# Antibody Fv changes against an Acb2/Tad1 hairpin domain-containing protein

The target was an Acb2/Tad1 hairpin domain-containing protein, possibly just one domain of it: MENQHKKIKGYRDLSQQEINLMNKIKQHAEDTGKLLDEVFALRFDQDNDFITDNPNPDNITYDQVQESFRVLSIAKENLQQGYMWAVRSVALPETF

The starting Fv, numbered sequentially along each chain: VH: EVQLQQSGAELVRPGASVKLSCKASGYSLTDYKMHWVKQTPVHGLEWIGAIKLKNGNIVYNQKFKGKATLTADISSTTAYMELRSLTSEDSAVYFCISIYLATYEDYWGQGTTLTVSS VL: DIVMTQSPSSLAVSAGEKVTLSCKSSQSLSGPYMLPPPLAWYQQKPGLSPTLLIYWASRRYSGVPDRFTGSGSGTDFTLTITSVQAEDLAVYYCKQFFLRHTFGGGTKLEIK

In silico complex, binder last:
């Protein structure tokens, strides 16, 4: 009786096990995002060190830091898409 | 479990200098930046600068360059801020903040009240 | 120097209402390659030290209730509280943290 009025058009009824798996995938995606933020924060700190009064960077060049930002952005996009497809593999919506 | 304990309130005369301290416990300061912030009713929160103990990097807000000097003693896990040529405009609450962005850690001391009066 | 401008300077709302606080920077805070902006939100309750709510514009700090949401990019950032509670009485500050940090002037939130 409960939740009968909460169906989303184009989506089939999900079992509790399927809902739990989708939530686990979403939690994994969140944890991955936090890990990418840690990598970003390291490179952000190094980037700031190049413009301080103390020129003692961690044996890394400015160009390497900029390349790290570029590839990190690519990684973020690909992982977001991967997690979207993983969630869809459980939800299996009835329409395109 | 990181805690920052700041030195006690100071009452000083104009023209003097004062050295405020901030002692960290719970883990090493070498991987963190220690920041300092001034709070007044008129200006709110103003960032003064930061020191990174690992490599000695110091960055100041240009407004406070020449007024504030940041140092640290790794062996005692204590950061210091010296304020020179004090005026009534330097009366404020001063906070130290331990920040480590990679693990999303941001810890504030309890604040030190500085009063500069004749 | 990057200037951070907060609005409104103060507001009063009833418990349970949704509020949106604005923070604008004088320069774009966009990270390179669409990476997150270096912007944080702080809450300062009366008589206490500030505490971190949001960092990287939208990441909620550990222990911060879900009703607090940060968003925005470029020069325009917001803190949204979806159901204000009595304990949310505070001054809220934004801060940009690219190299040299700058706080906004704060927004005082009063309940009822």
């Amino acid at each position: 009786m409960e939740n009968q009025h909460k169906k989303i058009k184009g989506y089939r009824d999900l079992s509790q096990q399927e809902i739990n798996l989708m939530n686990k995938i979403k939690q994994h995606a969140e944890d991955t995002g936090k890990l990418l933020d840690e990598v970003f924060a390291l490179r952000f700190d190094q980037d700031n060190d190049f413009i301080t009064d103390n020129p003692n960077p961690d044996n890394i060049t400015y160009d390497q830091v900029q390349e790290s930002f570029r590839v990190l952005s690519i990684a973020k996009e690909n992982l977001q898409q991967g997690y979207m497809w993983a969630v869809r593999s459980v939800a299996l919506p009835e329409t395109f | 479990e990181v805690q920052l304990q700041q030195s006690g309130a100071e009452l000083v005369r104009p023209g003097a200098s004062v050295k405020l301290s901030c002692k960290a416990s719970g883990y090493s300061l070498t991987d963190y930046k220690m920041h300092w912030v001034k709070q007044t009713p008129v200006h709110g929160l103003e960032w003064i600068g930061a020191i990174k103990l690992k490599n000695g990097n110091i960055v100041y807000n240009q407004k406070f360059k020449g007024k504030a000097t940041l140092t640290a003693d790794i062996s005692s896990t204590t950061a210091y801020m010296e304020l020179r040529s004090l005026t009534s405009e330097d009366s404020a609450v001063y906070f130290c903040i331990s920040i480590y962005l990679a693990t999303y850690e941001d810890y504030w001391g309890q604040g030190t009240t500085l009063t500069v009066s004749s | 120097d990057i200037v951070m401008t907060q609005s409104p300077s103060s507001l009063a709302v009833s418990a349970g209402e949704k509020v949106t606080l604005s923070c604008k920077s004088s320069q774009s805070l966009s990270g390179p390659y669409m990476l997150p902006p270096p912007l944080a939100w702080y809450q300062q309750k009366p008589g206490l030290s500030p505490t971190l709510l949001i960092y990287w514009a939208s990441r909620r700090y550990s222990g911060v209730p879900d009703r607090f949401t940060g968003s925005g990019s470029g020069t325009d950032f917001t803190l949204t509280i979806t159901s204000v509670q009595a304990e949310d009485l505070a001054v809220y500050y934004c801060k940009q943290f690219f190299l040299r940090h700058t706080f906004g002037g704060g927004t005082k939130l009063e309940i009822k």

Every structure and effect described here was computed by prediction, and none was measured.

## The heavy chain's second loop and the light chain's outer contacts

The first step combined heavy Asn57Lys with light Arg59Leu/Phe98Ile. Heavy Asn57 had rested against target Asn54. Light Arg59 had formed salt bridges with target Glu30 and Asp37 and a hydrogen bond to the Gly33 backbone, while light Phe98 had leaned on target Phe44. The takeaway for this trio: predicted binding deteriorated, so the starting design remained the baseline.

Heavy Lys57 reached target Asp49, Asn56 and Asp58, forming a salt bridge with the last. Light Leu59, however, held no lasting contact, and light Ile98 only grazed target Phe44. The losses may have outweighed the gains, but no single change could be blamed.

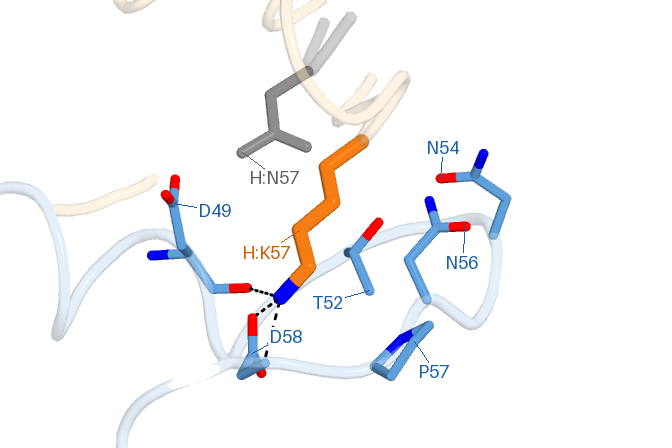
Heavy Asn57Lys is shown with the old side chain in gray, the new one in orange, and target residues including Asp49, Asn54, Asn56 and Asp58 in blue. Only one of the repeated predictions is pictured each time, with dashes for its possible hydrogen bonds; the text counts only contacts that most of the models share.

Heavy Lys54Ser replaced a lysine that only brushed target Asp58. Built from the baseline, the variant was predicted to bind neither more strongly nor more weakly, and was not kept. Serine made no consistent contact, and there had probably been little to lose.

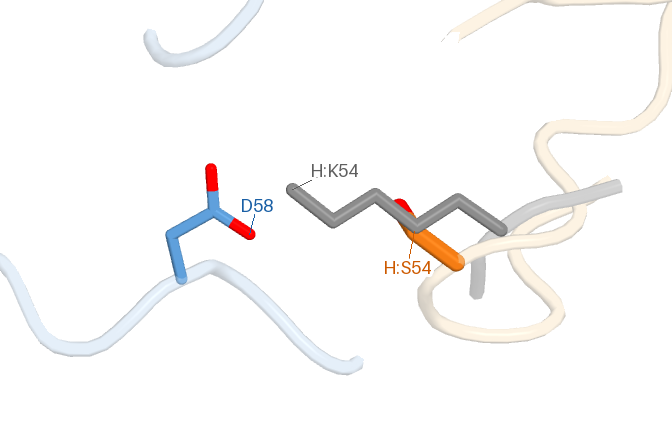
Heavy Lys54Ser is shown beside target Asp58.

## Around target Phe44 and Asn48

Light Phe97Leu removed one of the rings lying against target Phe44. It seemed to leave predicted affinity intact, and the baseline stayed. Leucine skimmed target Phe44 and Asn48, and heavy Leu101 lost its hold on Phe44. With several binder residues surrounding that target ring, this one was apparently replaceable.

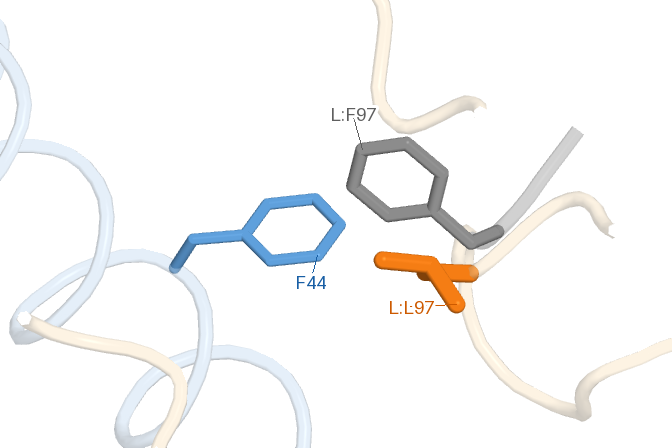
Light Phe97Leu is shown beside target Phe44.

Light Leu99 had sat against target Asn48 and Ile51, and the next step made it Leu99Asn. Predicted binding held steady, so the change was dropped. Asparagine still met target Ile51, suggesting that this spot did not require a large hydrophobic side chain.

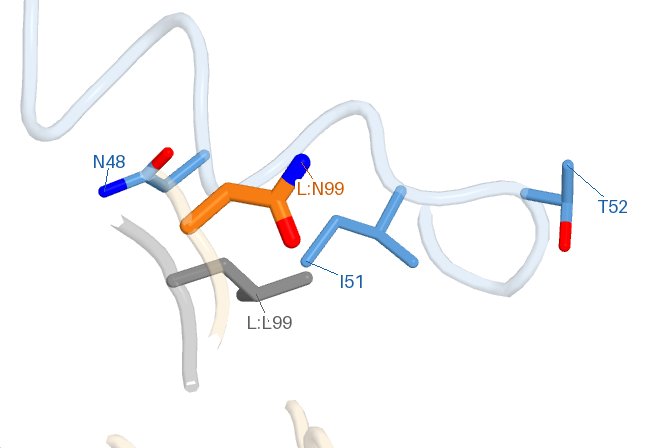
Light Leu99Asn is shown with target Asn48, Ile51 and Thr52.

Light Pro38Asp altered another neighbor of target Phe44. This variant came out as a far weaker binder than the baseline in the prediction and was discarded. The complex could no longer be placed reliably, so there were no contacts to interpret. A carboxylate is a poor partner for a phenyl ring, and losing proline may also have loosened the loop.

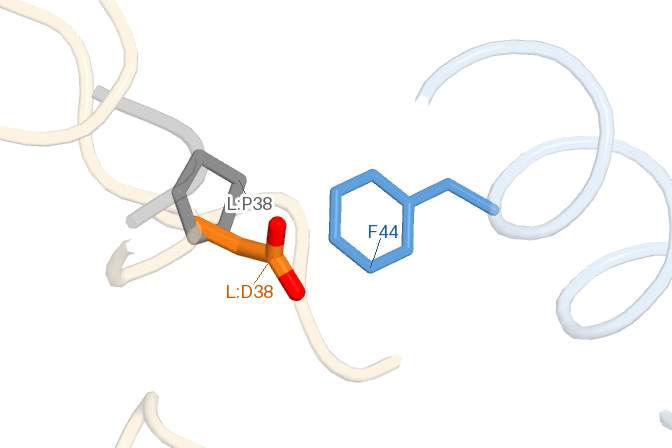
Light Pro38Asp is shown with target Phe44.

Heavy Tyr104Asp changed a residue with no stable hold on the target. Modelled affinity appeared unaffected, and the baseline stood. Aspartate just reached target Ala41, while heavy Ala102 took over from heavy Leu101 against target Phe44. The position probably lay too far out to matter much.

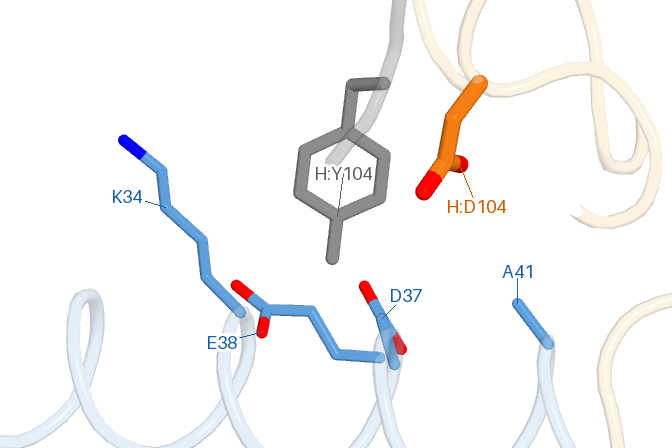
Heavy Tyr104Asp is shown with target Lys34, Asp37, Glu38 and Ala41.

## The light chain against the target's helices

Light Met34Trp/Leu35Ile/Leu99Ala came as one step. Met34 had hardly reached target Lys76, Leu35 had nestled against target Phe40, Phe69 and Leu72, and Leu99 had met target Asn48 and Ile51. The takeaway here: predicted binding improved, and this became the baseline.

Light Trp34 lay against target Ser73 and Lys76, light Ile35 kept target Phe40 and Phe69, and the backbone of light Ala99 hydrogen-bonded to target Asn48. The heavy chain gained too: Asn57 bonded to the backbone of target Pro55, the Ile58 backbone bonded to target Asn54, and Val59 met target Thr52. A broader side chain at light 34 and a smaller one at light 99 may have let the Fv settle closer, though their contributions were not separated.

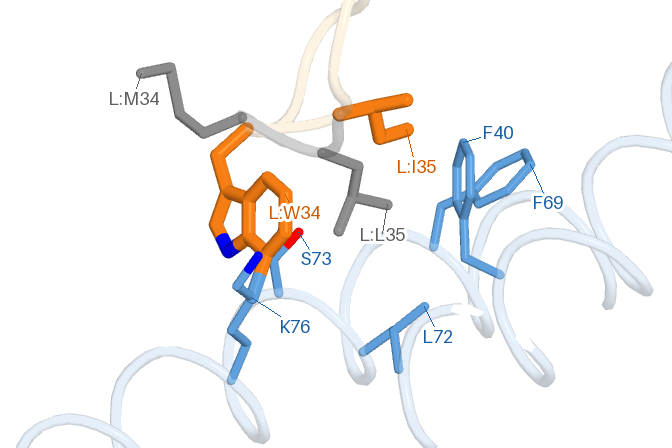
Light Met34Trp/Leu35Ile is shown with target Phe40, Phe69, Leu72, Ser73 and Lys76.

Light Arg59Glu reversed the charge of a residue paired with target Asp37. Made from the new baseline, the variant was expected to bind about equally well and was not adopted. Glutamate found no regular partner. Exposed salt bridges often yield little because water competes for both charges, which may have applied here. That also cast doubt on light Arg59Leu as the cause of the first step's decline.

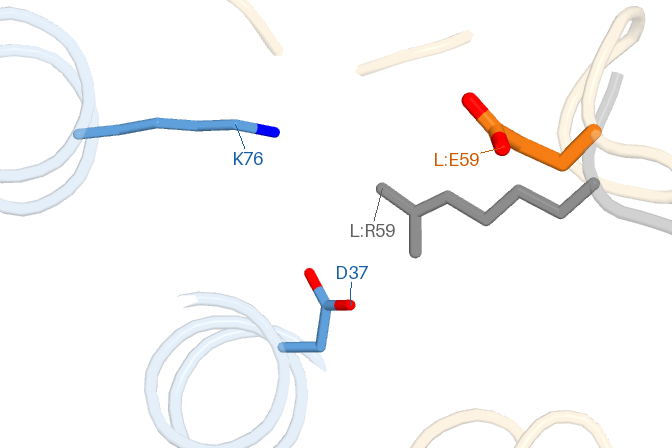
Light Arg59Glu is shown with target Asp37 and Lys76.

In light Tyr33Thr/Trp56Val/Ala99Gln, the outgoing Tyr33 had touched target Phe69 and Arg70, Trp56 had covered target Phe40 and Phe44, and Ala99 had made its backbone bond to target Asn48. The combination seemed to diminish predicted affinity sharply and was rejected. No dependable binding arrangement emerged. Removing two aromatic side chains while lengthening residue 99 could have disturbed several areas at once.

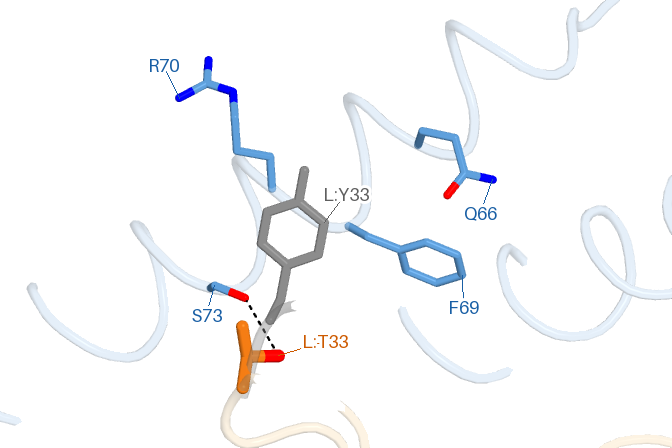
Light Tyr33Thr is shown with target Gln66, Phe69, Arg70 and Ser73.

Light Phe97Pro returned to the ring beside target Phe44. This time predicted binding deteriorated, leaving the baseline in place. Proline still touched target Phe44 and added a backbone hydrogen bond to target Asn48. Nearby, light Ala99 gained target Ile51 as light Phe98 lost it, and heavy Lys33 paired with target Asp49. These contacts did not explain the decline. Since leucine had been tolerated, proline's backbone constraint was a likelier cause than the missing ring.

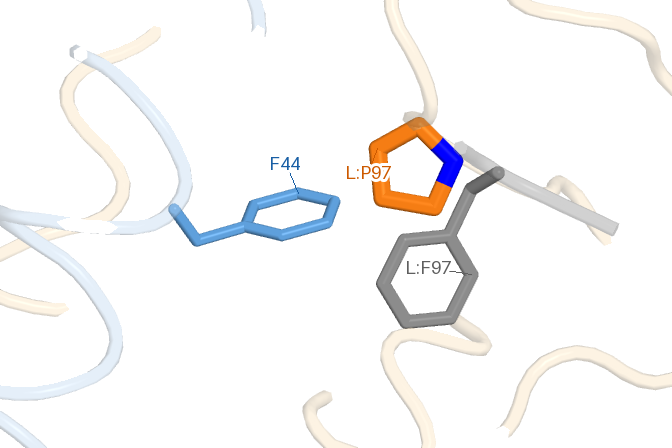
Light Phe97Pro is shown beside target Phe44.

## The patch around target Phe40

Light Pro36Trp replaced a proline whose only partner was target Phe40. The variant was the stronger binder in the prediction and took over as the baseline. Tryptophan spread across target Leu36, Asp37, Phe40, Leu72 and Lys76 and hydrogen-bonded to Asp37, while light Ile35 picked up target Ser73 and Lys76. It plausibly covered a largely hydrophobic surface that proline could not reach.

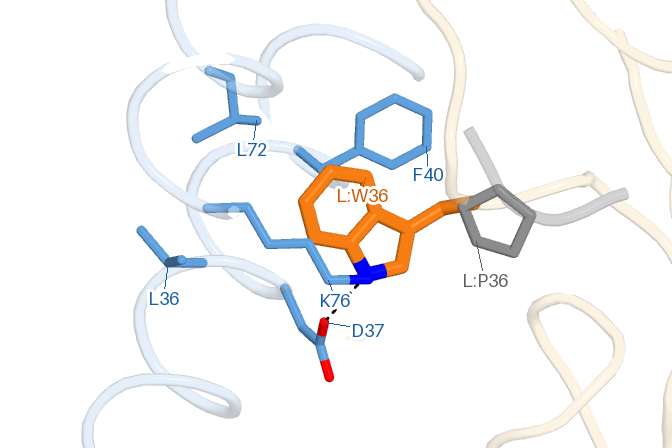
Light Pro36Trp is shown with target Leu36, Asp37, Phe40, Leu72 and Lys76.

Light Trp36Leu then exchanged that broad, hydrogen-bonding ring for a smaller side chain. It seemed to enhance predicted affinity further and was carried forward. Leucine itself touched only target Asp37 and Phe40, but light Ile35 gained target Leu36 and Phe40, and light Tyr33 gained target Ser73. Leucine may have offered more reach than proline while leaving its neighbors more room than tryptophan. The fit of the whole loop appeared to matter more than the coverage of one residue.

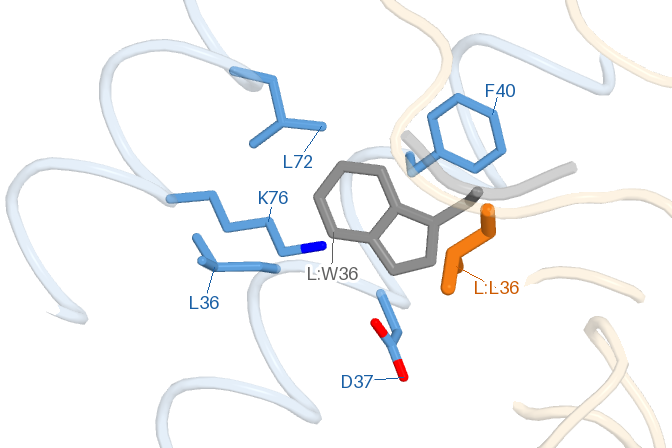
Light Trp36Leu is shown with target Leu36, Asp37, Phe40, Leu72 and Lys76.

## The acidic edge and the aromatic contacts

Heavy Lys33Asn removed the lysine that formed a salt bridge with target Asp45. The takeaway for this change: predicted binding held steady, and it was not retained. Asparagine kept only a faint contact with target Asp45, but heavy Lys52 paired with target Asp49 and perhaps compensated.

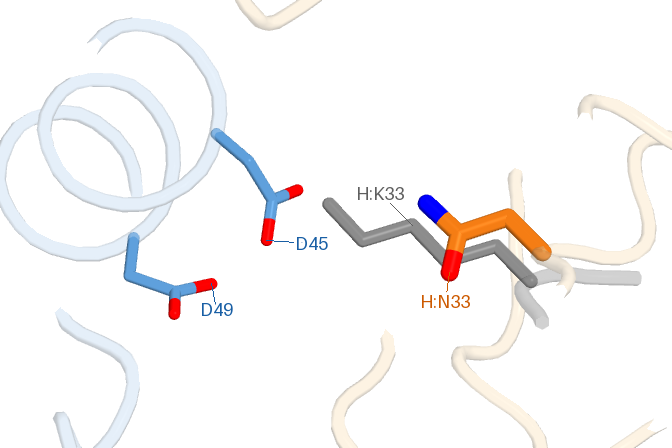
Heavy Lys33Asn is shown with target Asp45 and Asp49.

Light Tyr33Asp replaced a ring resting on target Phe69, Arg70 and Ser73. The variant was computed to be neither stronger nor weaker than the baseline, which stayed. Aspartate retained target Phe69 and Arg70. Its charge may have suited the neighboring arginine enough to offset the lost ring, although no salt bridge appeared.

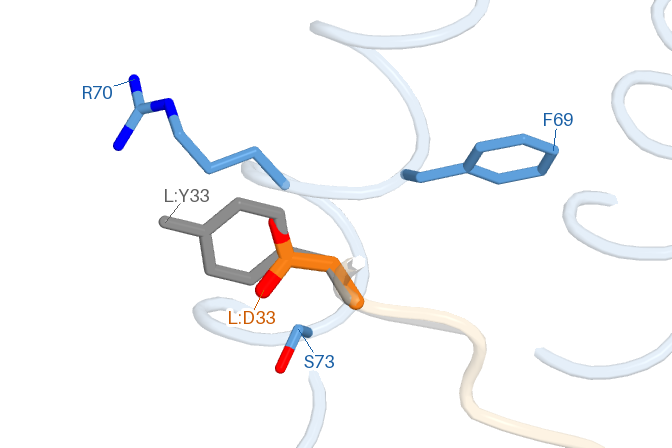
Light Tyr33Asp is shown with target Phe69, Arg70 and Ser73.

Light Trp56Thr shrank a side chain spanning target Phe40, Ala41 and Phe44. It seemed to diminish predicted affinity and was set aside. Threonine made no sustained contact, and light Ile35 lost target Leu36, though heavy Tyr104 reached target Ala41. A short side chain probably could not bridge the two target phenylalanines. That may also have contributed to the earlier collapse of the variant containing light Trp56Val.

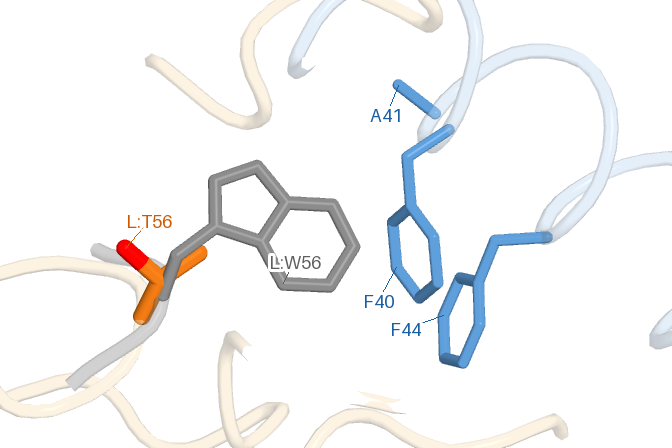
Light Trp56Thr is shown with target Phe40, Ala41 and Phe44.

## From target Asn48 to the adjoining loop

Light Ala99Met lengthened a residue that touched target Ile51 and bonded through its backbone to target Asn48. Here predicted binding deteriorated, so alanine stayed. Methionine preserved both interactions and added packing against target Asn48, and heavy Lys33 and Lys52 paired with target Asp49. However, heavy Asn57 and Ile58 lost their hydrogen bonds to target Pro55 and Asn54, and heavy Asn57 replaced heavy Val59 against target Thr52.

The extra bulk may have nudged the heavy chain off the target's loop. The same bonds had first appeared in the step that swapped light Leu99 for alanine, which supported that reading.

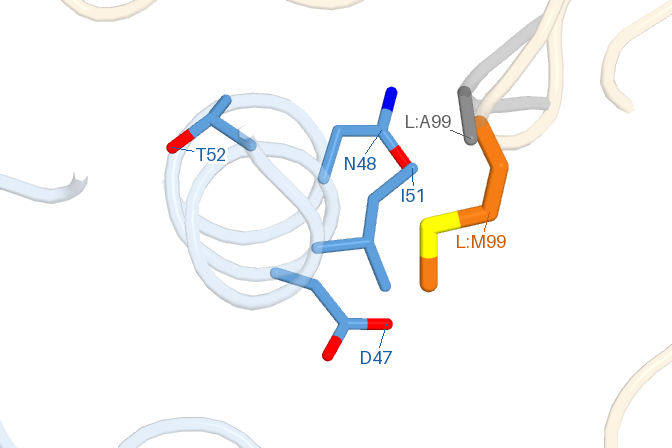
Light Ala99Met is shown with target Asp47, Asn48, Ile51 and Thr52.

Heavy Ile58Asn changed the residue whose backbone bonded to target Asn54. The variant was predicted to bind about as well as the baseline and was not kept. The hydrogen bond survived, as might be expected of a main-chain interaction, and an added salt bridge between heavy Lys33 and target Asp49 brought no evident benefit.

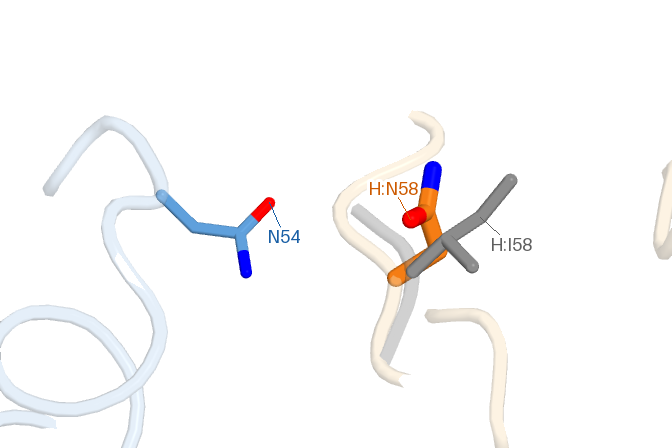
Heavy Ile58Asn is shown beside target Asn54.

## What this target wants from a binder

The best design carried light Met34Trp/Leu35Ile/Pro36Leu/Leu99Ala with an unchanged heavy chain. It had a confidently modelled interface and was predicted to bind far better than the start.

Its sequence was: VH: EVQLQQSGAELVRPGASVKLSCKASGYSLTDYKMHWVKQTPVHGLEWIGAIKLKNGNIVYNQKFKGKATLTADISSTTAYMELRSLTSEDSAVYFCISIYLATYEDYWGQGTTLTVSS VL: DIVMTQSPSSLAVSAGEKVTLSCKSSQSLSGPYWILPPLAWYQQKPGLSPTLLIYWASRRYSGVPDRFTGSGSGTDFTLTITSVQAEDLAVYYCKQFFARHTFGGGTKLEIK

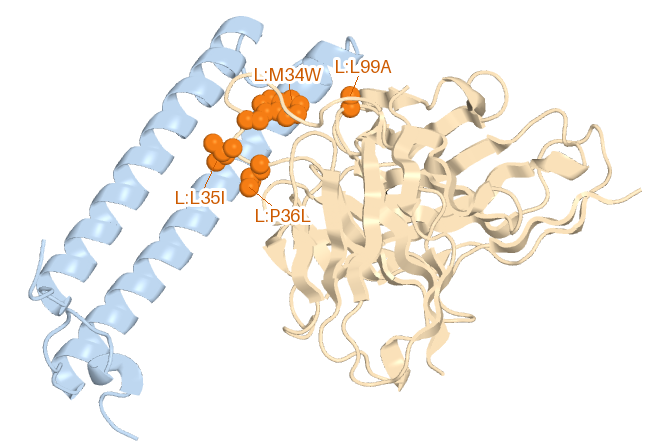
The whole final complex is shown with the target in pale blue, the binder in pale orange, and side chains that differ from the start as orange spheres.

The predictions favored hydrophobic coverage of target Phe40 and Phe44, extending toward Leu36, Phe69 and Leu72. Light Trp56 spanned Phe40 and Phe44, with light Pro38, Phe97 and Phe98 and heavy Leu101 also gathered around Phe44. Light Trp34 ended up against target Phe40, Phe44 and Phe69, alongside light Ile35, although neither was tested alone. At light 36, a medium-sized aliphatic side chain did best, with leucine ahead of tryptophan and tryptophan ahead of proline.

Near target Asn48 and Ile51, the predictions favored a small residue at light 99, apparently leaving heavy 57 to 59 free to engage target Thr52, Asn54 and Pro55. The salt bridges from heavy Lys33 and light Arg59 were individually dispensable, and heavy 54, 58 and 104 and light 33 each tolerated the single change tried there.

The predictions argued against aspartate in place of light Pro38, a short side chain at light 56, proline at light 97, and a long side chain such as methionine at light 99.